# Mutating a minibinder against Cas2

The target is the bacterial CRISPR-associated endoribonuclease Cas2.

Target sequence: MQVLVIYDVENDRIRSKVANACKDYGLQRIQFSAFRGDLSANRMEELFFRLKKILGVDKGNIQMYPMCEKDLKQARGTES

Starting binder: SKRKKEAEKELEEAYKEYVSSSSGISDKEAIKKLLKIFERNLLKAGKVSPSFARNMARNLKKFSTPKSLFYAALDLVEFFLS

Co-folded model of the target and the binder:
């Protein structure tokens, strides 16, 4: 399924780690703080868990959306 | 799509107004206007439910500045209205 990741992360090092995790999962950058690509539901969940760990207690928010509205309960967000 | 282009145009116009020097538009006013434009255009396109559009606007509000919120709104428009 098509997945969008958008984020607003204050710390530059942490923001770079978020971008790298998205790239590791095969997502393509579409602008400064946004990535898009095709992921299975399991891979989407796995990536979200990894992003949540990367953010930790640092100031920011990360949002992950599936394309299909029917899968919107799989949409995830974390903030600190 | 035509709905995507309309949404992008309205968001860009509102953001340009905010960044113009001496506009007097506060960050709070700019955010409120951008969120209103975003939600209205998602509803007009008819590709998401009213409750989902409202929920997306609420999540979008978590972006810390008018600039970051504007770019996130453009990304969501591109993703859902393409």
């Amino acid at each position: 399924m098509q997945v969008l990741v958008i984020y607003d992360v204050e710390n530059d090092r942490i923001r770079s780690k978020v971008a790298n995790a998205c790239k590791d999962y095969g997502l393509q950058r579409i602008q400064f703080s946004a990535f898009r690509g095709d992921l299975s539901a399991n891979r989407m969940e796995e990536l979200f868990f990894r992003l949540k760990k990367i953010l930790g207690v640092d100031k920011g928010n990360i949002q992950m959306y599936p394309m299909c509205e029917k899968d919107l309960k799989q949409a995830r967000g974390t903030e600190s | 799509s035509k709905r995507k282009k309309e949404a992008e145009k309205e968001l860009e116009e509102a953001y340009k107004e905010y960044v113009s020097s001496s506009s007097g538009i506060s960050d709070k006013e700019a955010i409120k206007k951008l969120l209103k434009i975003f939600e209205r255009n998602l509803l007009k396109a008819g590709k998401v439910s009213p409750s989902f559009a409202r929920n997306m606007a609420r999540n979008l509000k978590k972006f810390s500045t008018p600039k970051s919120l504007f770019y996130a709104a453009l990304d969501l428009v591109e993703f859902f209205l393409s």

All structures and effects described here are model predictions, and none has been tested by experiment.

## Helix 4 and the flank of helix 3

Q: Would the S68R/Y71E mutant be expected to bind better or worse than the reference, meaning the best design so far (here, the starting binder)?

A: Better, by prediction. In helix 4, S68 only grazes target D8, whereas arginine forms a salt bridge with it, despite lying near the positive target R15. Y71 skims target Q31, while E71 rests on target F32. The pose also shifts, so neither mutation can claim the credit alone. Both are carried forward.

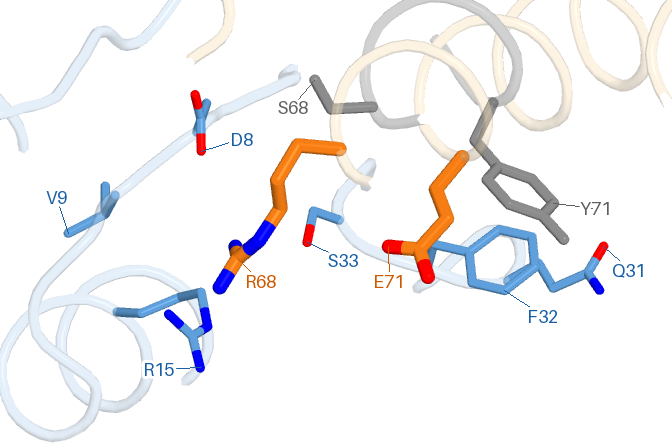
S68R and Y71E near target D8, R15, Q31 and F32, with old side chains gray, new ones orange and target residues blue. Dashes in these pictures mark polar contacts in a single prediction; the description keeps to bonds found in a majority of the models.

Q: Following N55M, how does predicted binding compare with the reference?

A: The mutant is predicted to bind better. In helix 3, N55 has no steady partner, but methionine packs against target Y65 and L72, surfaces that plausibly suit a flexible, nonpolar chain. The pose shifts again, and binder S49 gains hydrogen bonds to target E69. N55M is kept.

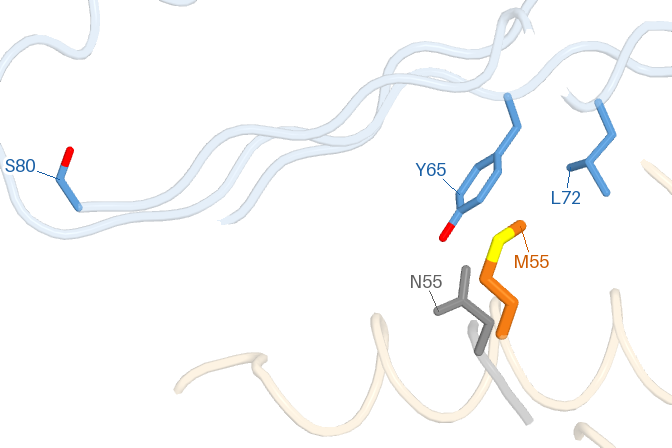
N55M with target Y65 and L72.

Q: Suppose R68K and D75A are introduced. What happens to binding?

A: Probably little change, according to the model. Lysine preserves the salt bridge to target D8. Alanine gives up the hydrogen bonds from D75, in helix 4, to the backbone of target Q31, F32 and S33. The contacts do not explain why that loss is tolerated. The reference stays.

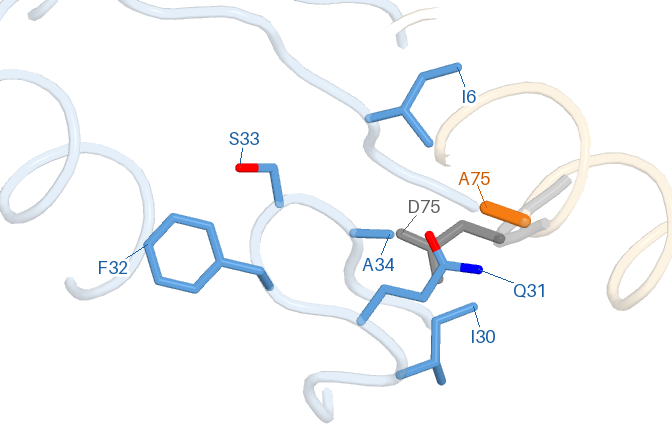
D75A beside target I30 through A34.

Q: Is the computed effect of F63I with R68L on affinity positive, negative or null?

A: Strongly negative. In the reference, F63, in the loop before helix 4, lies against target Y7 and D8, and R68 pairs with that same aspartate. The mutant removes both ring and charge, and the model finds no reliable placement for it. Either loss could be responsible.

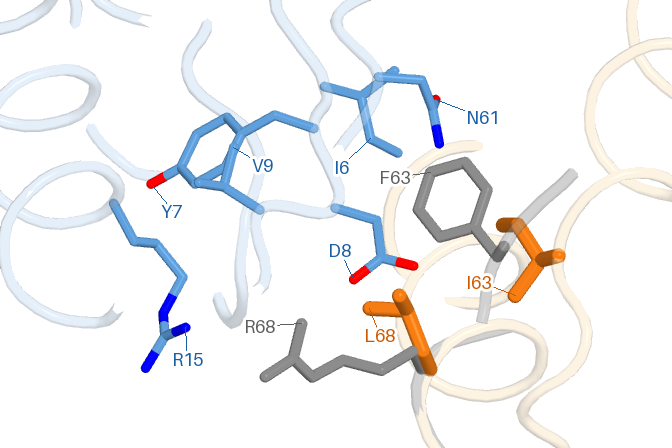
F63I and R68L, laid onto the reference's pose, near target Y7, D8 and R15.

## Helix 3 and the neighboring loops

Q: Would F52A tighten or loosen the modelled grip on the target?

A: Tighten it. The helix 3 phenylalanine packs against target Y65 and L72, while alanine merely brushes target E69 and L72. However, binder M55 now reaches target A75, and binder M56 reaches target L72. Removing the ring may let these methionines settle more closely. F52A joins the reference.

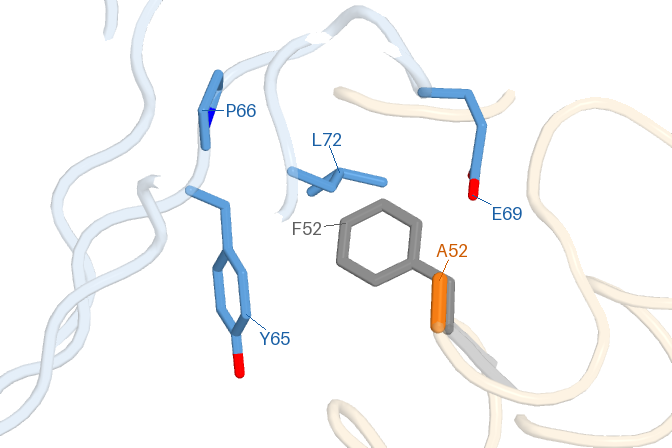
F52A with target Y65, E69 and L72.

Q: Would the F63T mutant be expected to bind better or worse?

A: Far worse, by prediction. F63 now contacts target Y7, D8 and N61, and with threonine in its place no dependable pose emerges. This lone mutation suggests that the broad ring anchors the loop in a way a small, branched side chain cannot.

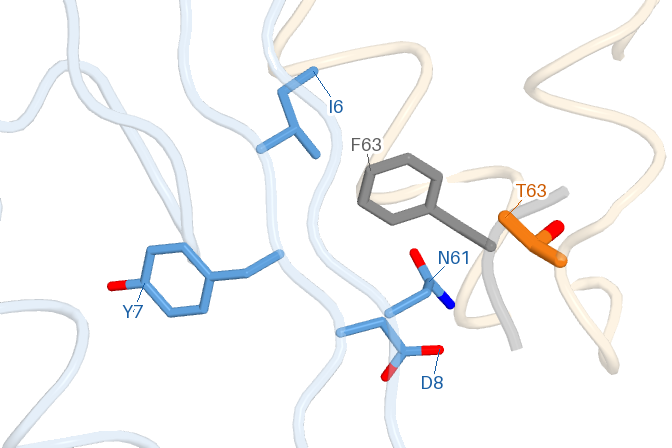
F63T with target Y7, D8 and N61.

Q: Following M55F, how does the binder compare with the reference?

A: It is predicted to bind worse. Phenylalanine touches the same target residues, Y65 and A75, but binder M56 loses target L72, and binder N59 loses its side-chain hydrogen bond to target Q63. A rigid ring may fit less easily here than methionine, so M55 stays.

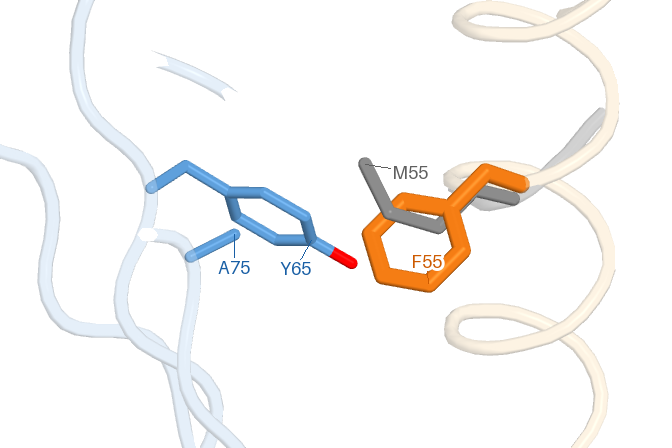
M55F with target Y65 and A75.

Q: Suppose N59I and S82D are introduced. What happens to binding?

A: It is predicted to weaken sharply, and the binder can no longer be placed with confidence. N59, in helix 3, hydrogen-bonds to target Q63 and Y65, which isoleucine's side chain cannot do. The terminal S82 only skims target R36. That makes N59I the likelier cause, though the two are not tested separately.

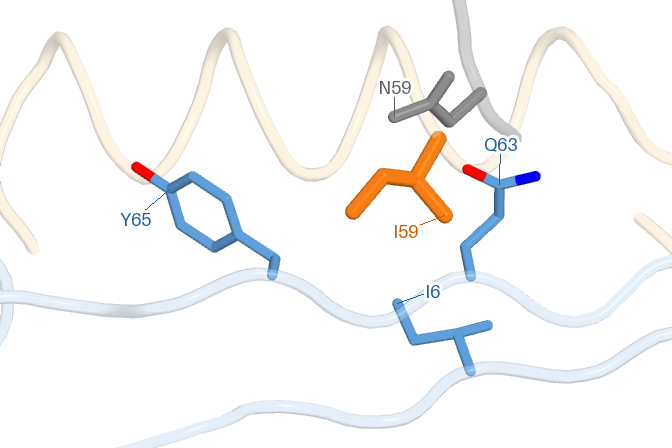
N59I with target Q63 and Y65.

Q: Is the computed effect of S49E on affinity positive, negative or null?

A: Negative. This loop serine hydrogen-bonds to target E69 through both backbone and side chain. Glutamate retains only the backbone bond and brings one negative charge close to another, so repulsion is a reasonable explanation. S49 remains.

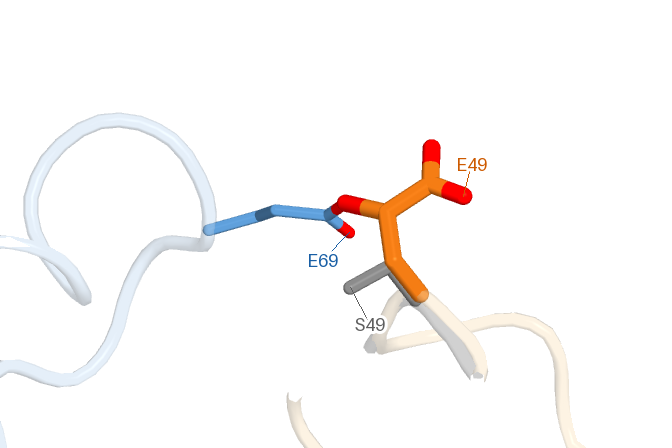
S49E with target E69.

## Helix 4 against the target's I30 loop

Q: Would E71I with D75N tighten or loosen the modelled grip?

A: Loosen it. E71 packs against target F32, which isoleucine hardly reaches. N75 rests on target Q31 and A34 but lacks aspartate's bonds to the loop backbone, perhaps because backbone NH groups prefer a charged acceptor. Alanine also lacks those bonds without an evident penalty, so the cause is uncertain.

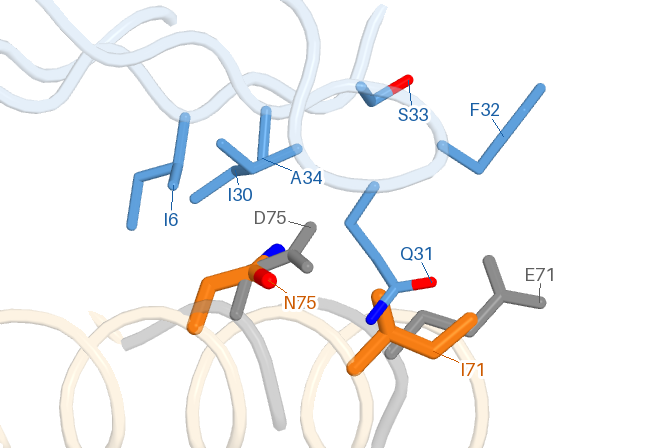
D75N and E71I beside target Q31, F32, S33 and A34.

Q: Would the D75V mutant be expected to bind better or worse?

A: Far worse, by prediction. Valine packs against target L4, I6, Q31 and A34, but the bonds to the loop backbone disappear. Given the tolerated alanine mutant, the trouble may lie in adding branched bulk, which helices accommodate poorly, with no hydrogen bonds in return.

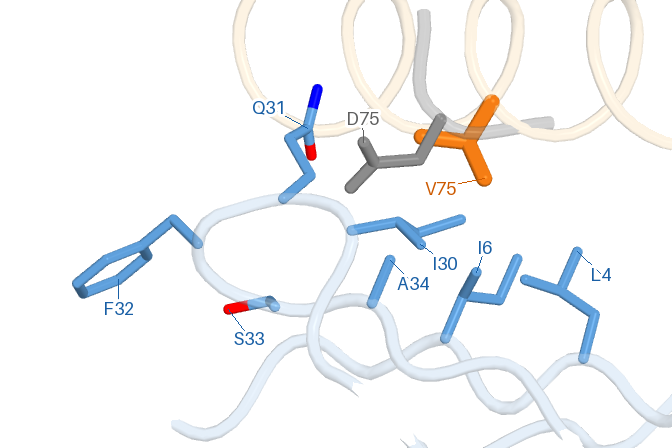
D75V with target L4, I6 and I30 through A34.

Q: Following L74Y, how does the binder compare with the reference?

A: It is predicted to bind worse. Leucine contacts target F32, and tyrosine adds target Q31. Elsewhere, binder M55 loses target A75 and binder F63 loses target N61. The larger ring may nudge the binder out of position, though the local contacts show no obvious fault.

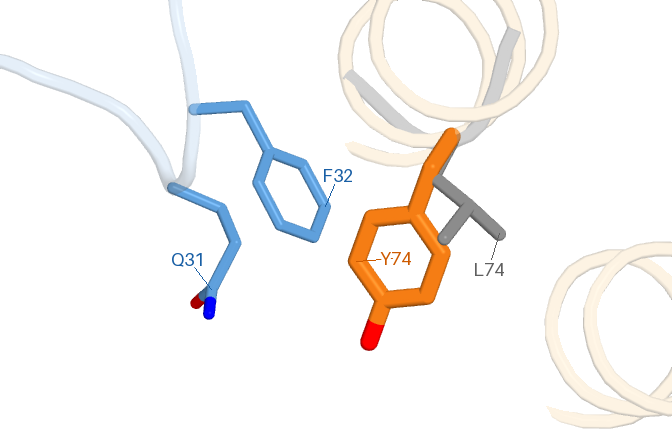
L74Y with target Q31 and F32.

## Along the target's L4 to D8 strand

Q: Suppose F63Q and E71Y are introduced. What happens to binding?

A: It is expected to weaken greatly, with no trustworthy pose. Glutamine replaces the ring lying against target Y7, D8 and N61, and tyrosine replaces the glutamate on target F32. The starting binder carries Y71 and does form a modelled interface, so suspicion falls mainly on F63Q.

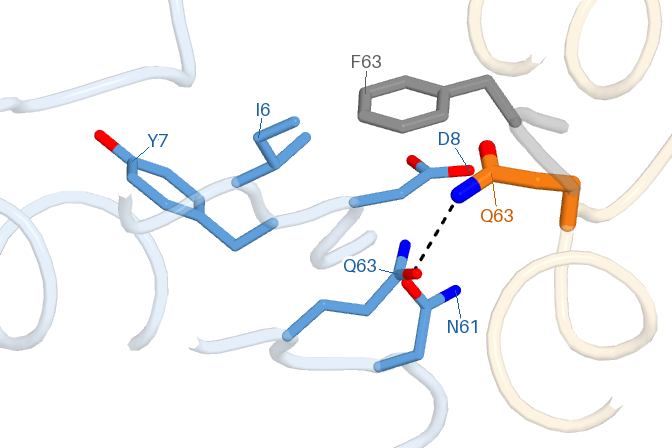
F63Q with target Y7, D8 and N61.

Q: Is the computed effect of K62H with R68F on affinity positive, negative or null?

A: Strongly negative. H62, in helix 3, still touches target E79, and F68 still touches target D8, but both salt bridges are gone. These acidic partners seem to need opposite charges as well as contact, although the share of each mutation is unknown.

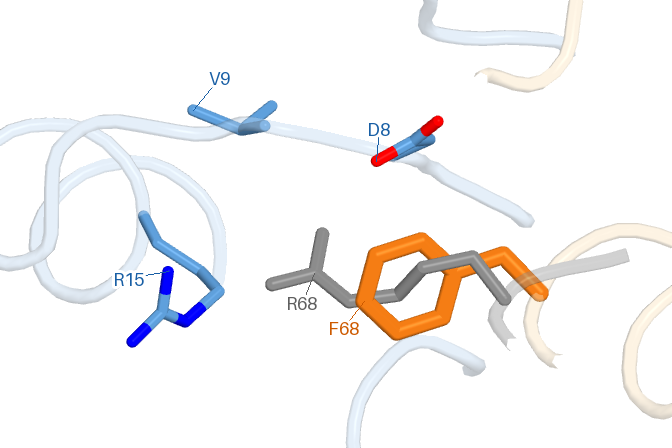
R68F with target D8, V9 and R15.

Q: Would A52S with F63K tighten or loosen the modelled grip?

A: Loosen it greatly, leaving no convincing pose. A52 has only glancing contact with target E69 and L72, so serine seems a modest change. Lysine could in principle pair with target D8, but it lacks the flat face that F63 offers target Y7, D8 and N61. As in the other position 63 mutants, losing the ring is the probable cause.

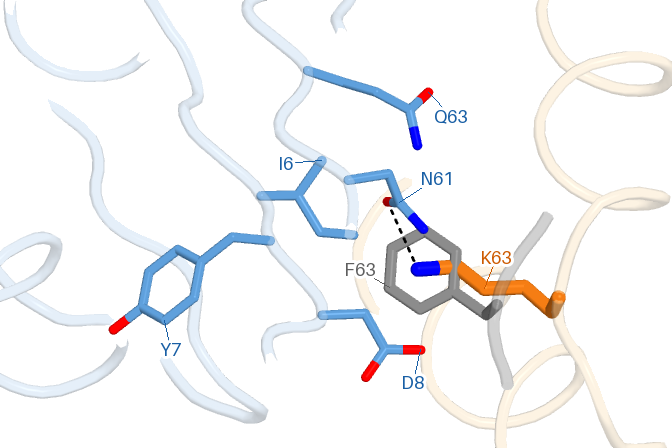
F63K with target Y7, D8 and N61.

Q: Would the L76A mutant be expected to bind better or worse?

A: Neither; the prediction is about the same. L76, in helix 4, packs against target L4, I6 and Y65, while alanine only brushes the first two. New contacts may compensate, including binder F63 with target I6 and a hydrogen bond from binder R68 to the backbone of target V9. The reference keeps L76.

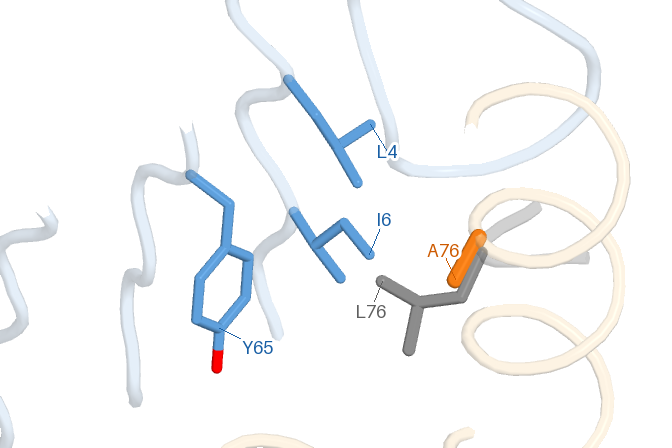
L76A with target L4, I6 and Y65.

## What Cas2 asks of a binder

The best design carries F52A, N55M, S68R and Y71E. It has a confidently modelled interface and is predicted to bind far better than the starting binder.

Final binder: SKRKKEAEKELEEAYKEYVSSSSGISDKEAIKKLLKIFERNLLKAGKVSPSAARMMARNLKKFSTPKRLFEAALDLVEFFLS

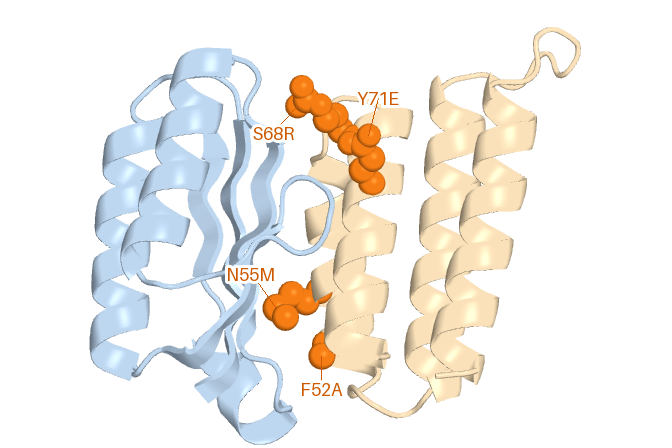
The final complex, with the target pale blue, the binder pale orange and the mutated side chains as orange spheres.

Around target Y7 and D8, the predictions favor phenylalanine at binder position 63, a hydrogen-bonding S64 and a positive residue at 68. Around target Y65, they favor a small residue at 52, flexible methionine at 55 beside M56, and N59 as a hydrogen-bond partner. Binder S49 suits target E69, and binder K62 pairs with target E79, although its contribution is not isolated.

Along helix 4, the favored design has D75 bonding to the backbone of the target's I30 loop, with E71 and L74 against target F32. Binder F79 and F80 add nonpolar packing but are never varied. Alanine appears tolerable at 76, and at 75 when accompanied by R68K.

The predictions argue against small or polar replacements for F63, glutamate facing target E69, valine at 75, aromatic rings at 52, 55 or 74, and giving up both salt bridges. On this surface, extra bulk does not reliably improve predicted binding; the shape and charge of each side chain appear to matter more.